Minibinder variants against a bacterial ArsR family transcriptional regulator

Target, the ArsR family regulator: MVNQYEDNLNEIFHALSDPTRREIVYMMAQKERTVSELAEPFDMSLAAISKHIKVLERANLVERNVRGRTHICRLNAASLSQVSEWLRFYERFWSNRFDPLEKELIKAQKKEH

Starting binder: HKLSFKERIKAFLKNFNPDSVKAYLKGFAELGKKNKERYKKILSEKVGPKDAEDILDFLQKIAEEKAKNISEEEAKEEEKKVKKLYKRLLKNQ

All structures and binding outcomes here were predicted by computation, and none was measured experimentally.

1. When introduced into the starting binder, the first reference, D51->H had no predicted effect on binding. The aspartate in helix 3 had no lasting contact, whereas histidine lay against target S17, and binder K46 gained a hydrogen bond to target N10. These additions brought no evident benefit, and the mutation was not kept.

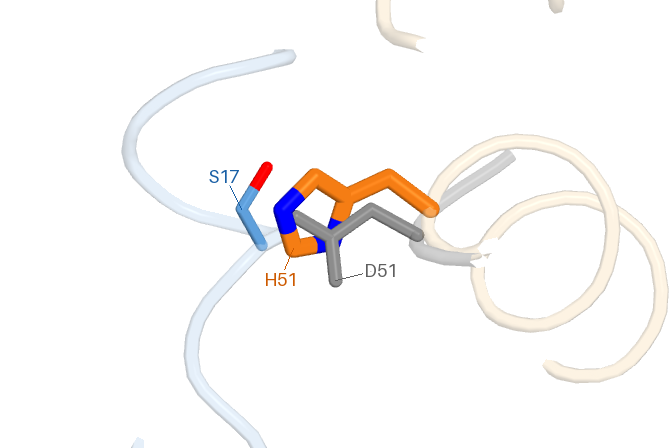
D51->H beside target S17, with the old side chain gray, the new one orange and target residues blue. In every panel, a dashed line is a polar contact in that particular model; some don't hold up in repeat predictions, and the text doesn't count them.

2. This round flagged S4->T as probably indistinguishable from the reference in predicted binding. The loop serine had only grazed target R92, and threonine found no stable partner, so little seemed to be at stake. S4 stayed.

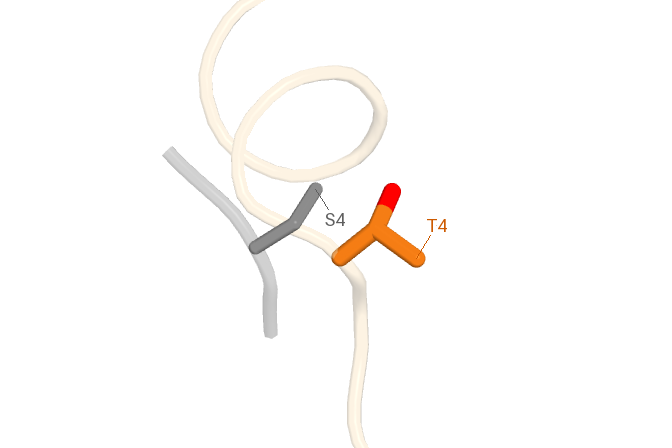
S4->T, with the old binder overlaid on the new pose and no target residue near enough to draw.

3. The K41->I variant looked like neither a better nor a worse binder than the reference in the prediction. The helix 2 lysine had just brushed target W94, and isoleucine made no persistent contact, presumably leaving its hydrophobic surface unused. It was set aside.

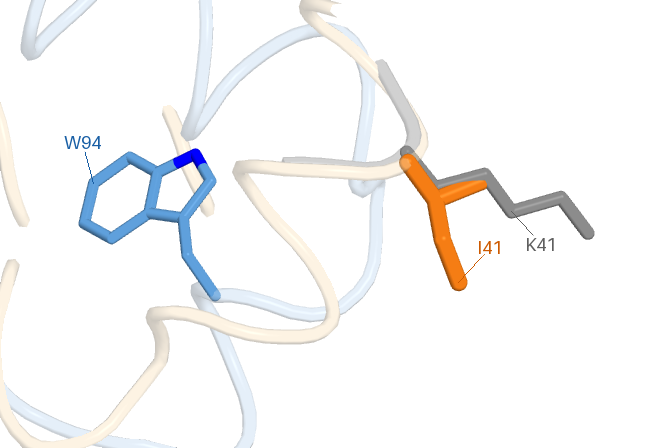
K41->I with target W94.

4. Computed binding after L85->A was on par with that of the reference. The helix 4 leucine had rested against target Y5, S81, Q82 and E85, while alanine held none of them. The contacts did not explain why this loss was tolerated. L85 was retained.

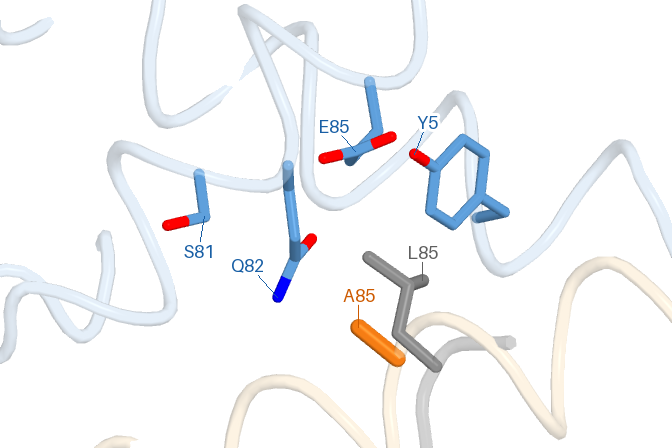
L85->A with target Y5, S81, Q82 and E85.

5. Introduced together, F5->E and F28->Q greatly improved predicted binding. In helix 1, position 5 exchanged contact with target R92 for target F89. In helix 2, phenylalanine had leaned on target S84, whereas glutamine lay against both S81 and S84 and hydrogen-bonded to the former. An amide plausibly suited these hydroxyl groups better than an aromatic ring, although neither mutation was tested alone. The pair became the reference.

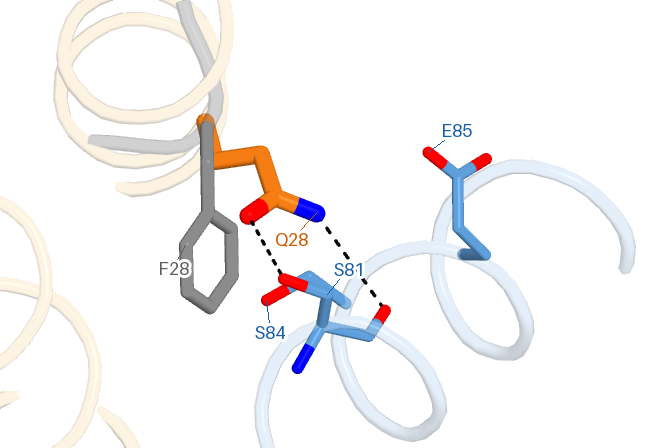
F28->Q with target S81, S84 and E85, the old binder overlaid on the new pose.

6. N92->L was flagged as probably tighter than the reference in modelled binding. Near the end of helix 4, asparagine had scarcely reached target M1, while leucine nestled against both M1 and Y5 of the target. A nonpolar side chain likely matched the methionine and the aromatic ring better. Binder N69 also picked up contact with target Q30. L92 was carried forward.

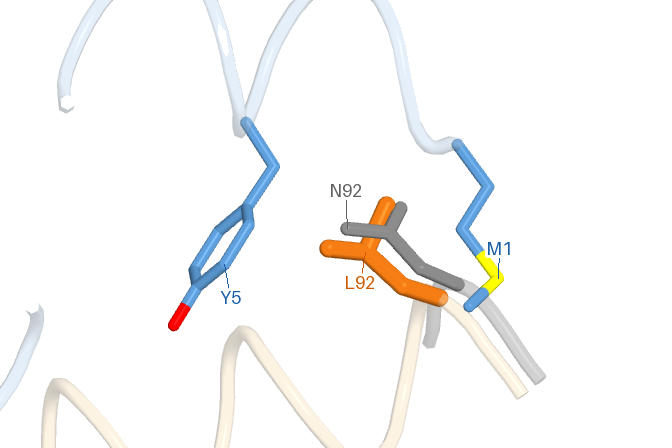
N92->L with target M1 and Y5.

7. The variant with D51->L and L59->E, both in helix 3, looked like a far worse binder than the reference in the prediction. Leucine 51 firmed up a marginal contact with target S17. Binder L59 had sat against target L80 and V83; glutamate kept V83, lost L80 and hydrogen-bonded to target S84. Placing a charge on this hydrophobic patch probably cost more than the bond returned, though that mutation was not isolated. Both were dropped.

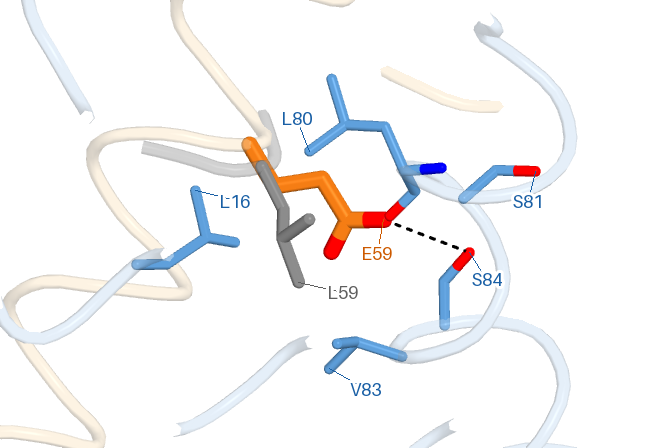
L59->E with target L16, L80, S81, V83 and S84.

8. Predicted binding after K61->Y and Y86->K was far worse than that of the reference. Binder K61 in helix 3 had lain along target Y26, and binder Y86 in helix 4 had contacted and hydrogen-bonded to target E85. The variant could not be placed reliably on the target, so its contacts offered no explanation and neither mutation could be singled out. The reference stood.

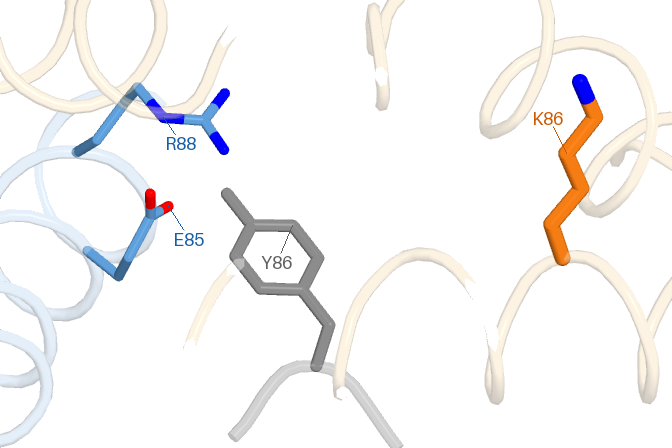
Y86->K with target E85 and R88, the variant overlaid on the earlier design's pose.

9. When introduced into the reference, K46->D and I62->L left predicted binding essentially unchanged. The helix 2 lysine had formed a salt bridge with target E6 and lain across target F13 and W86; aspartate only skimmed target N10 and F13. In helix 3, leucine preserved the isoleucine's contacts with target V25, Y26 and L80 and traded A29 for L75. Gains and losses may have balanced, and neither mutation was kept.

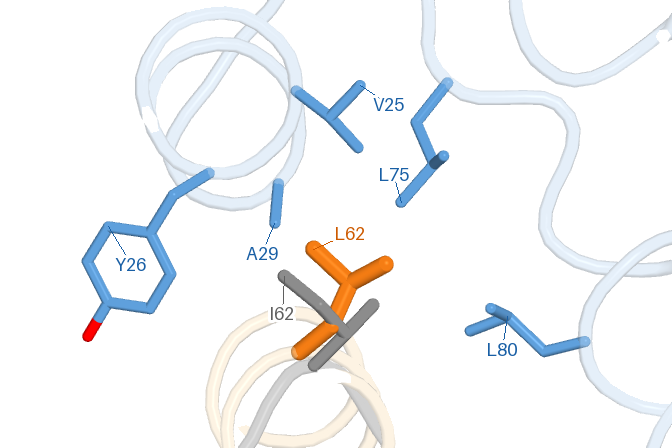
I62->L with target V25, Y26, A29, L75 and L80.

10. The prediction flagged K81->Y as probably far looser than the reference. The helix 4 lysine had paired with target E63, despite the nearby positive charge of target R74. Tyrosine instead met target A78 and hydrogen-bonded to its backbone. The pose shifted, and the salt bridge from binder E77 to target R74 disappeared as well. Losing both charge pairs likely outweighed the new contacts, and K81 stayed.

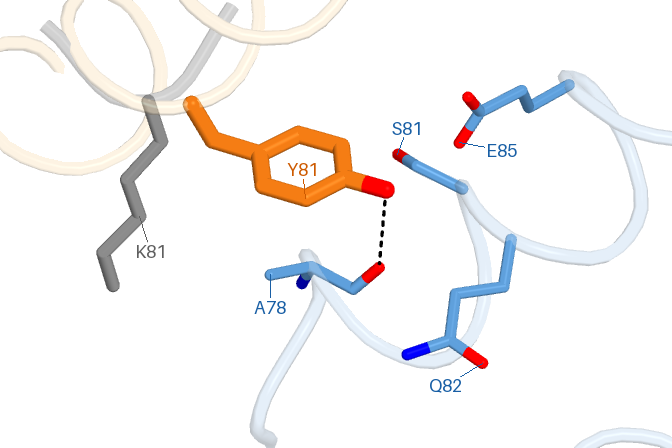
K81->Y with target A78, S81, Q82 and E85, the old binder overlaid on the new pose.

11. The A63->F variant looked like a better binder than the reference in the model. The helix 3 alanine had made no sustained contact, but phenylalanine reached target L80, probably filling unused space beside a hydrophobic side chain. Elsewhere, binder E78 gained a hydrogen bond to the backbone of target A77, while binder E77 lost its salt bridge. This variant became the reference.

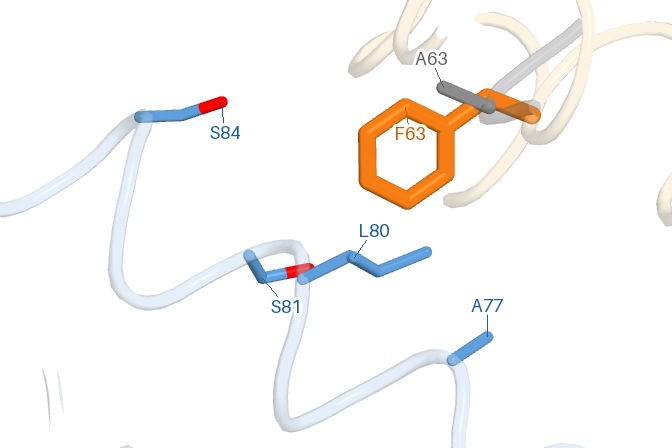
A63->F with target A77, L80, S81 and S84.

12. Expected binding after E65->K and N69->K was worse than that of the reference. In helix 3, lysine 65 retained the glutamate's contacts with target Y26, A29 and Q30. Lysine 69 gave up the asparagine's contact with target Q30 and only grazed A29. That loss or the added positive charge could have been responsible. The pair was discarded.

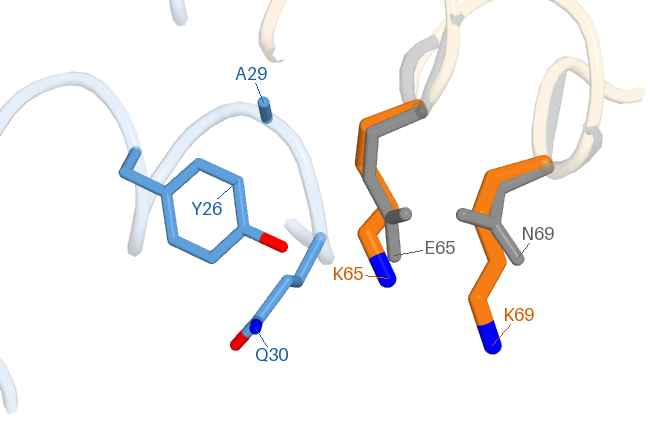
E65->K and N69->K with target Y26, A29 and Q30, the old binder overlaid on the new pose.

13. Introducing R38->K and F58->H had no appreciable effect on predicted binding. In helix 2, lysine conserved the arginine's charge and its salt bridge with target E91. In helix 3, phenylalanine had covered target L16, R22 and V25, whereas histidine kept only R22. A new hydrogen bond from binder E65 to target Y26 may have compensated in part. Neither mutation was adopted.

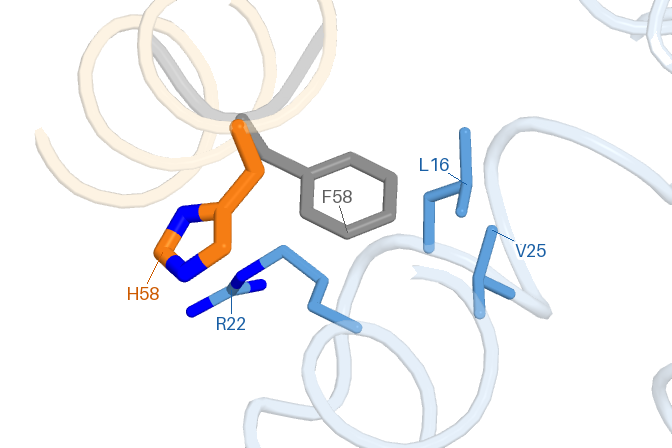
F58->H with target L16, R22 and V25.

14. R8->W was flagged as probably indistinguishable from the reference in computed binding. The helix 1 arginine had formed a salt bridge with target E85 while lying against the like-charged target R88. Tryptophan merely brushed R88, so an attraction and a repulsion were removed together and may have cancelled. R8 remained.

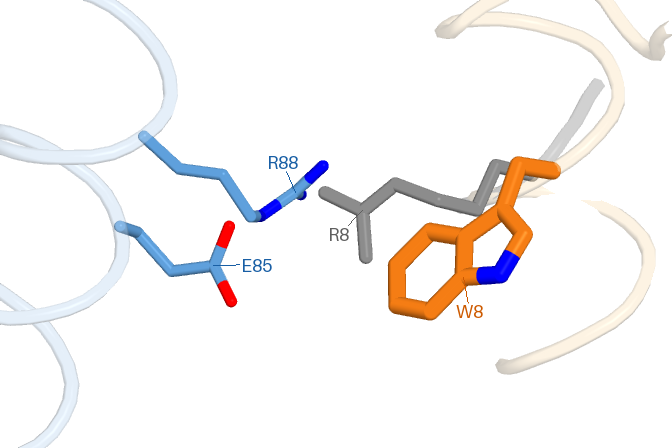
R8->W with target E85 and R88.

15. The variant carrying L59->F and N69->D in helix 3 looked like a worse binder than the reference in the prediction. Phenylalanine added target L16 to the leucine's partners, L80 and V83, while aspartate lost the asparagine's contact with target Q30. As in round 12, replacing binder N69 accompanied a decline, but crowding by the larger ring could not be excluded. Both were dropped.

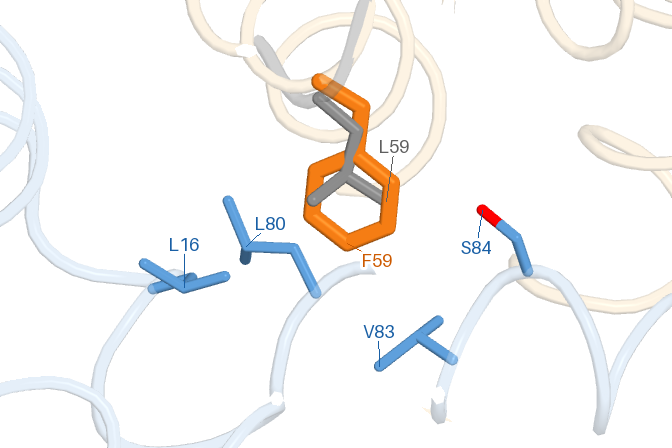
L59->F with target L16, L80, V83 and S84.

16. Modelled binding after F63->L was worse than that of the reference. Where the helix 3 ring had pressed against target L80, leucine made only glancing contact with target L80 and S84. Together with the alanine of round 11, this suggested that the position needed reach as well as hydrophobicity. F63 was kept.

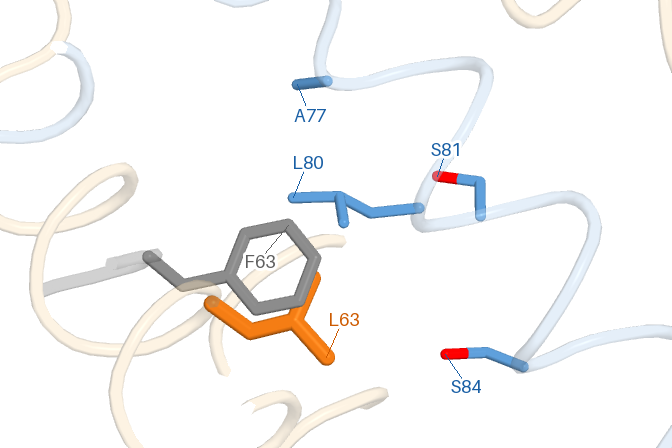
F63->L with target A77, L80, S81 and S84.

17. When introduced together, G32->I and E78->Y improved predicted binding. In helix 4, glutamate had touched target A77 and hydrogen-bonded to the backbone of A77 and A78. Tyrosine lay over both alanines and hydrogen-bonded to target S81, a plausible fit for a ring with a polar tip. Position 32 had no stable target contact before or after, though replacing glycine might have steadied helix 2. The two effects were not separated, and both mutations entered the reference.

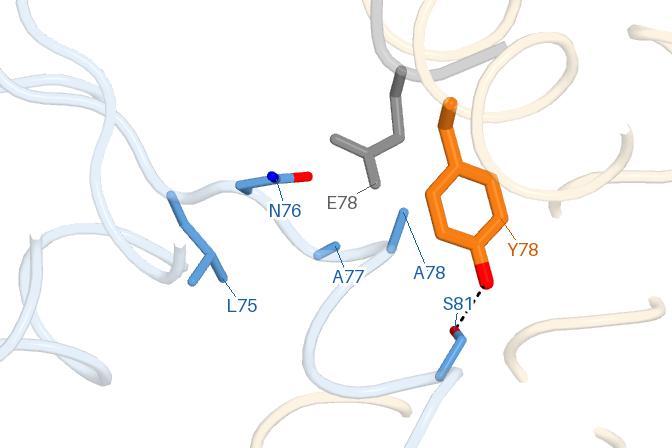
E78->Y with target L75, N76, A77, A78 and S81.

18. Predicted binding after K46->T was on par with that of the reference. The helix 2 lysine had spanned target F13 and W86, and the shorter threonine held only F13. In line with round 9, a long, positive side chain seemed dispensable here. The mutation was not carried forward.

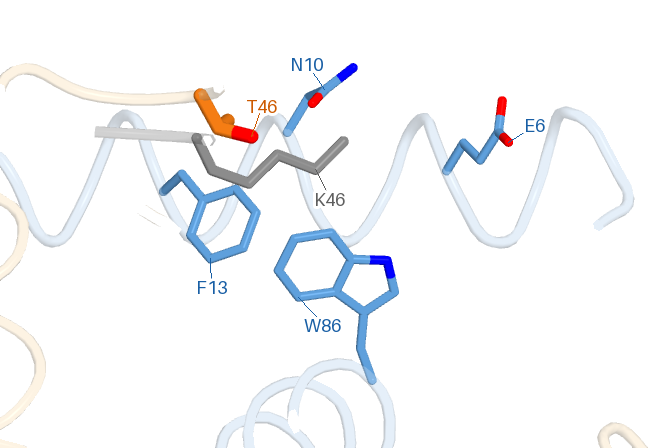
K46->T with target E6, N10, F13 and W86.

The best design overall carried F5->E, F28->Q, G32->I, A63->F, E78->Y and N92->L. It was predicted to bind far better than the start, with a confidently modelled interface.

Final binder: HKLSEKERIKAFLKNFNPDSVKAYLKGQAELIKKNKERYKKILSEKVGPKDAEDILDFLQKIFEEKAKNISEEEAKEYEKKVKKLYKRLLKLQ

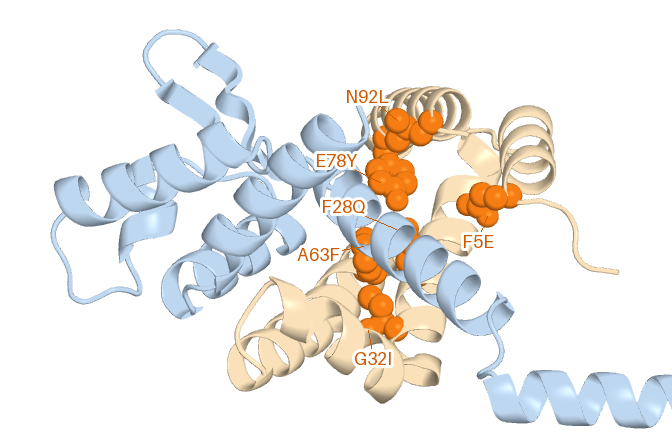
The whole final complex, with the target pale blue, the binder pale orange and side chains that differ from the start as orange spheres.

The predictions favored a hydrophobic face on binder helix 3, where I55, F58, L59, I62 and F63 covered the target surface around L16, V25, Y26, L80 and V83. The clearest preference was at binder position 63, where phenylalanine outranked alanine and leucine. Binder Y39, I42 and L43 extended the interface over target F13, W86 and L87, but were never varied. Leucine was favored over asparagine at binder position 92, against target M1 and Y5.

Around this core, the predictions favored lysine at binder position 81, opposite target E63. They also favored designs with glutamine at binder position 28 and tyrosine at 78, both hydrogen-bonded to target S81, although each arrived with a second mutation. They argued against tyrosine at binder position 81 and, on the weaker evidence of paired mutations, against a charge at 59, replacing N69, or combining K61->Y with Y86->K. The single mutations tried at binder positions 4, 8, 41, 46, 51 and 85 made little predicted difference.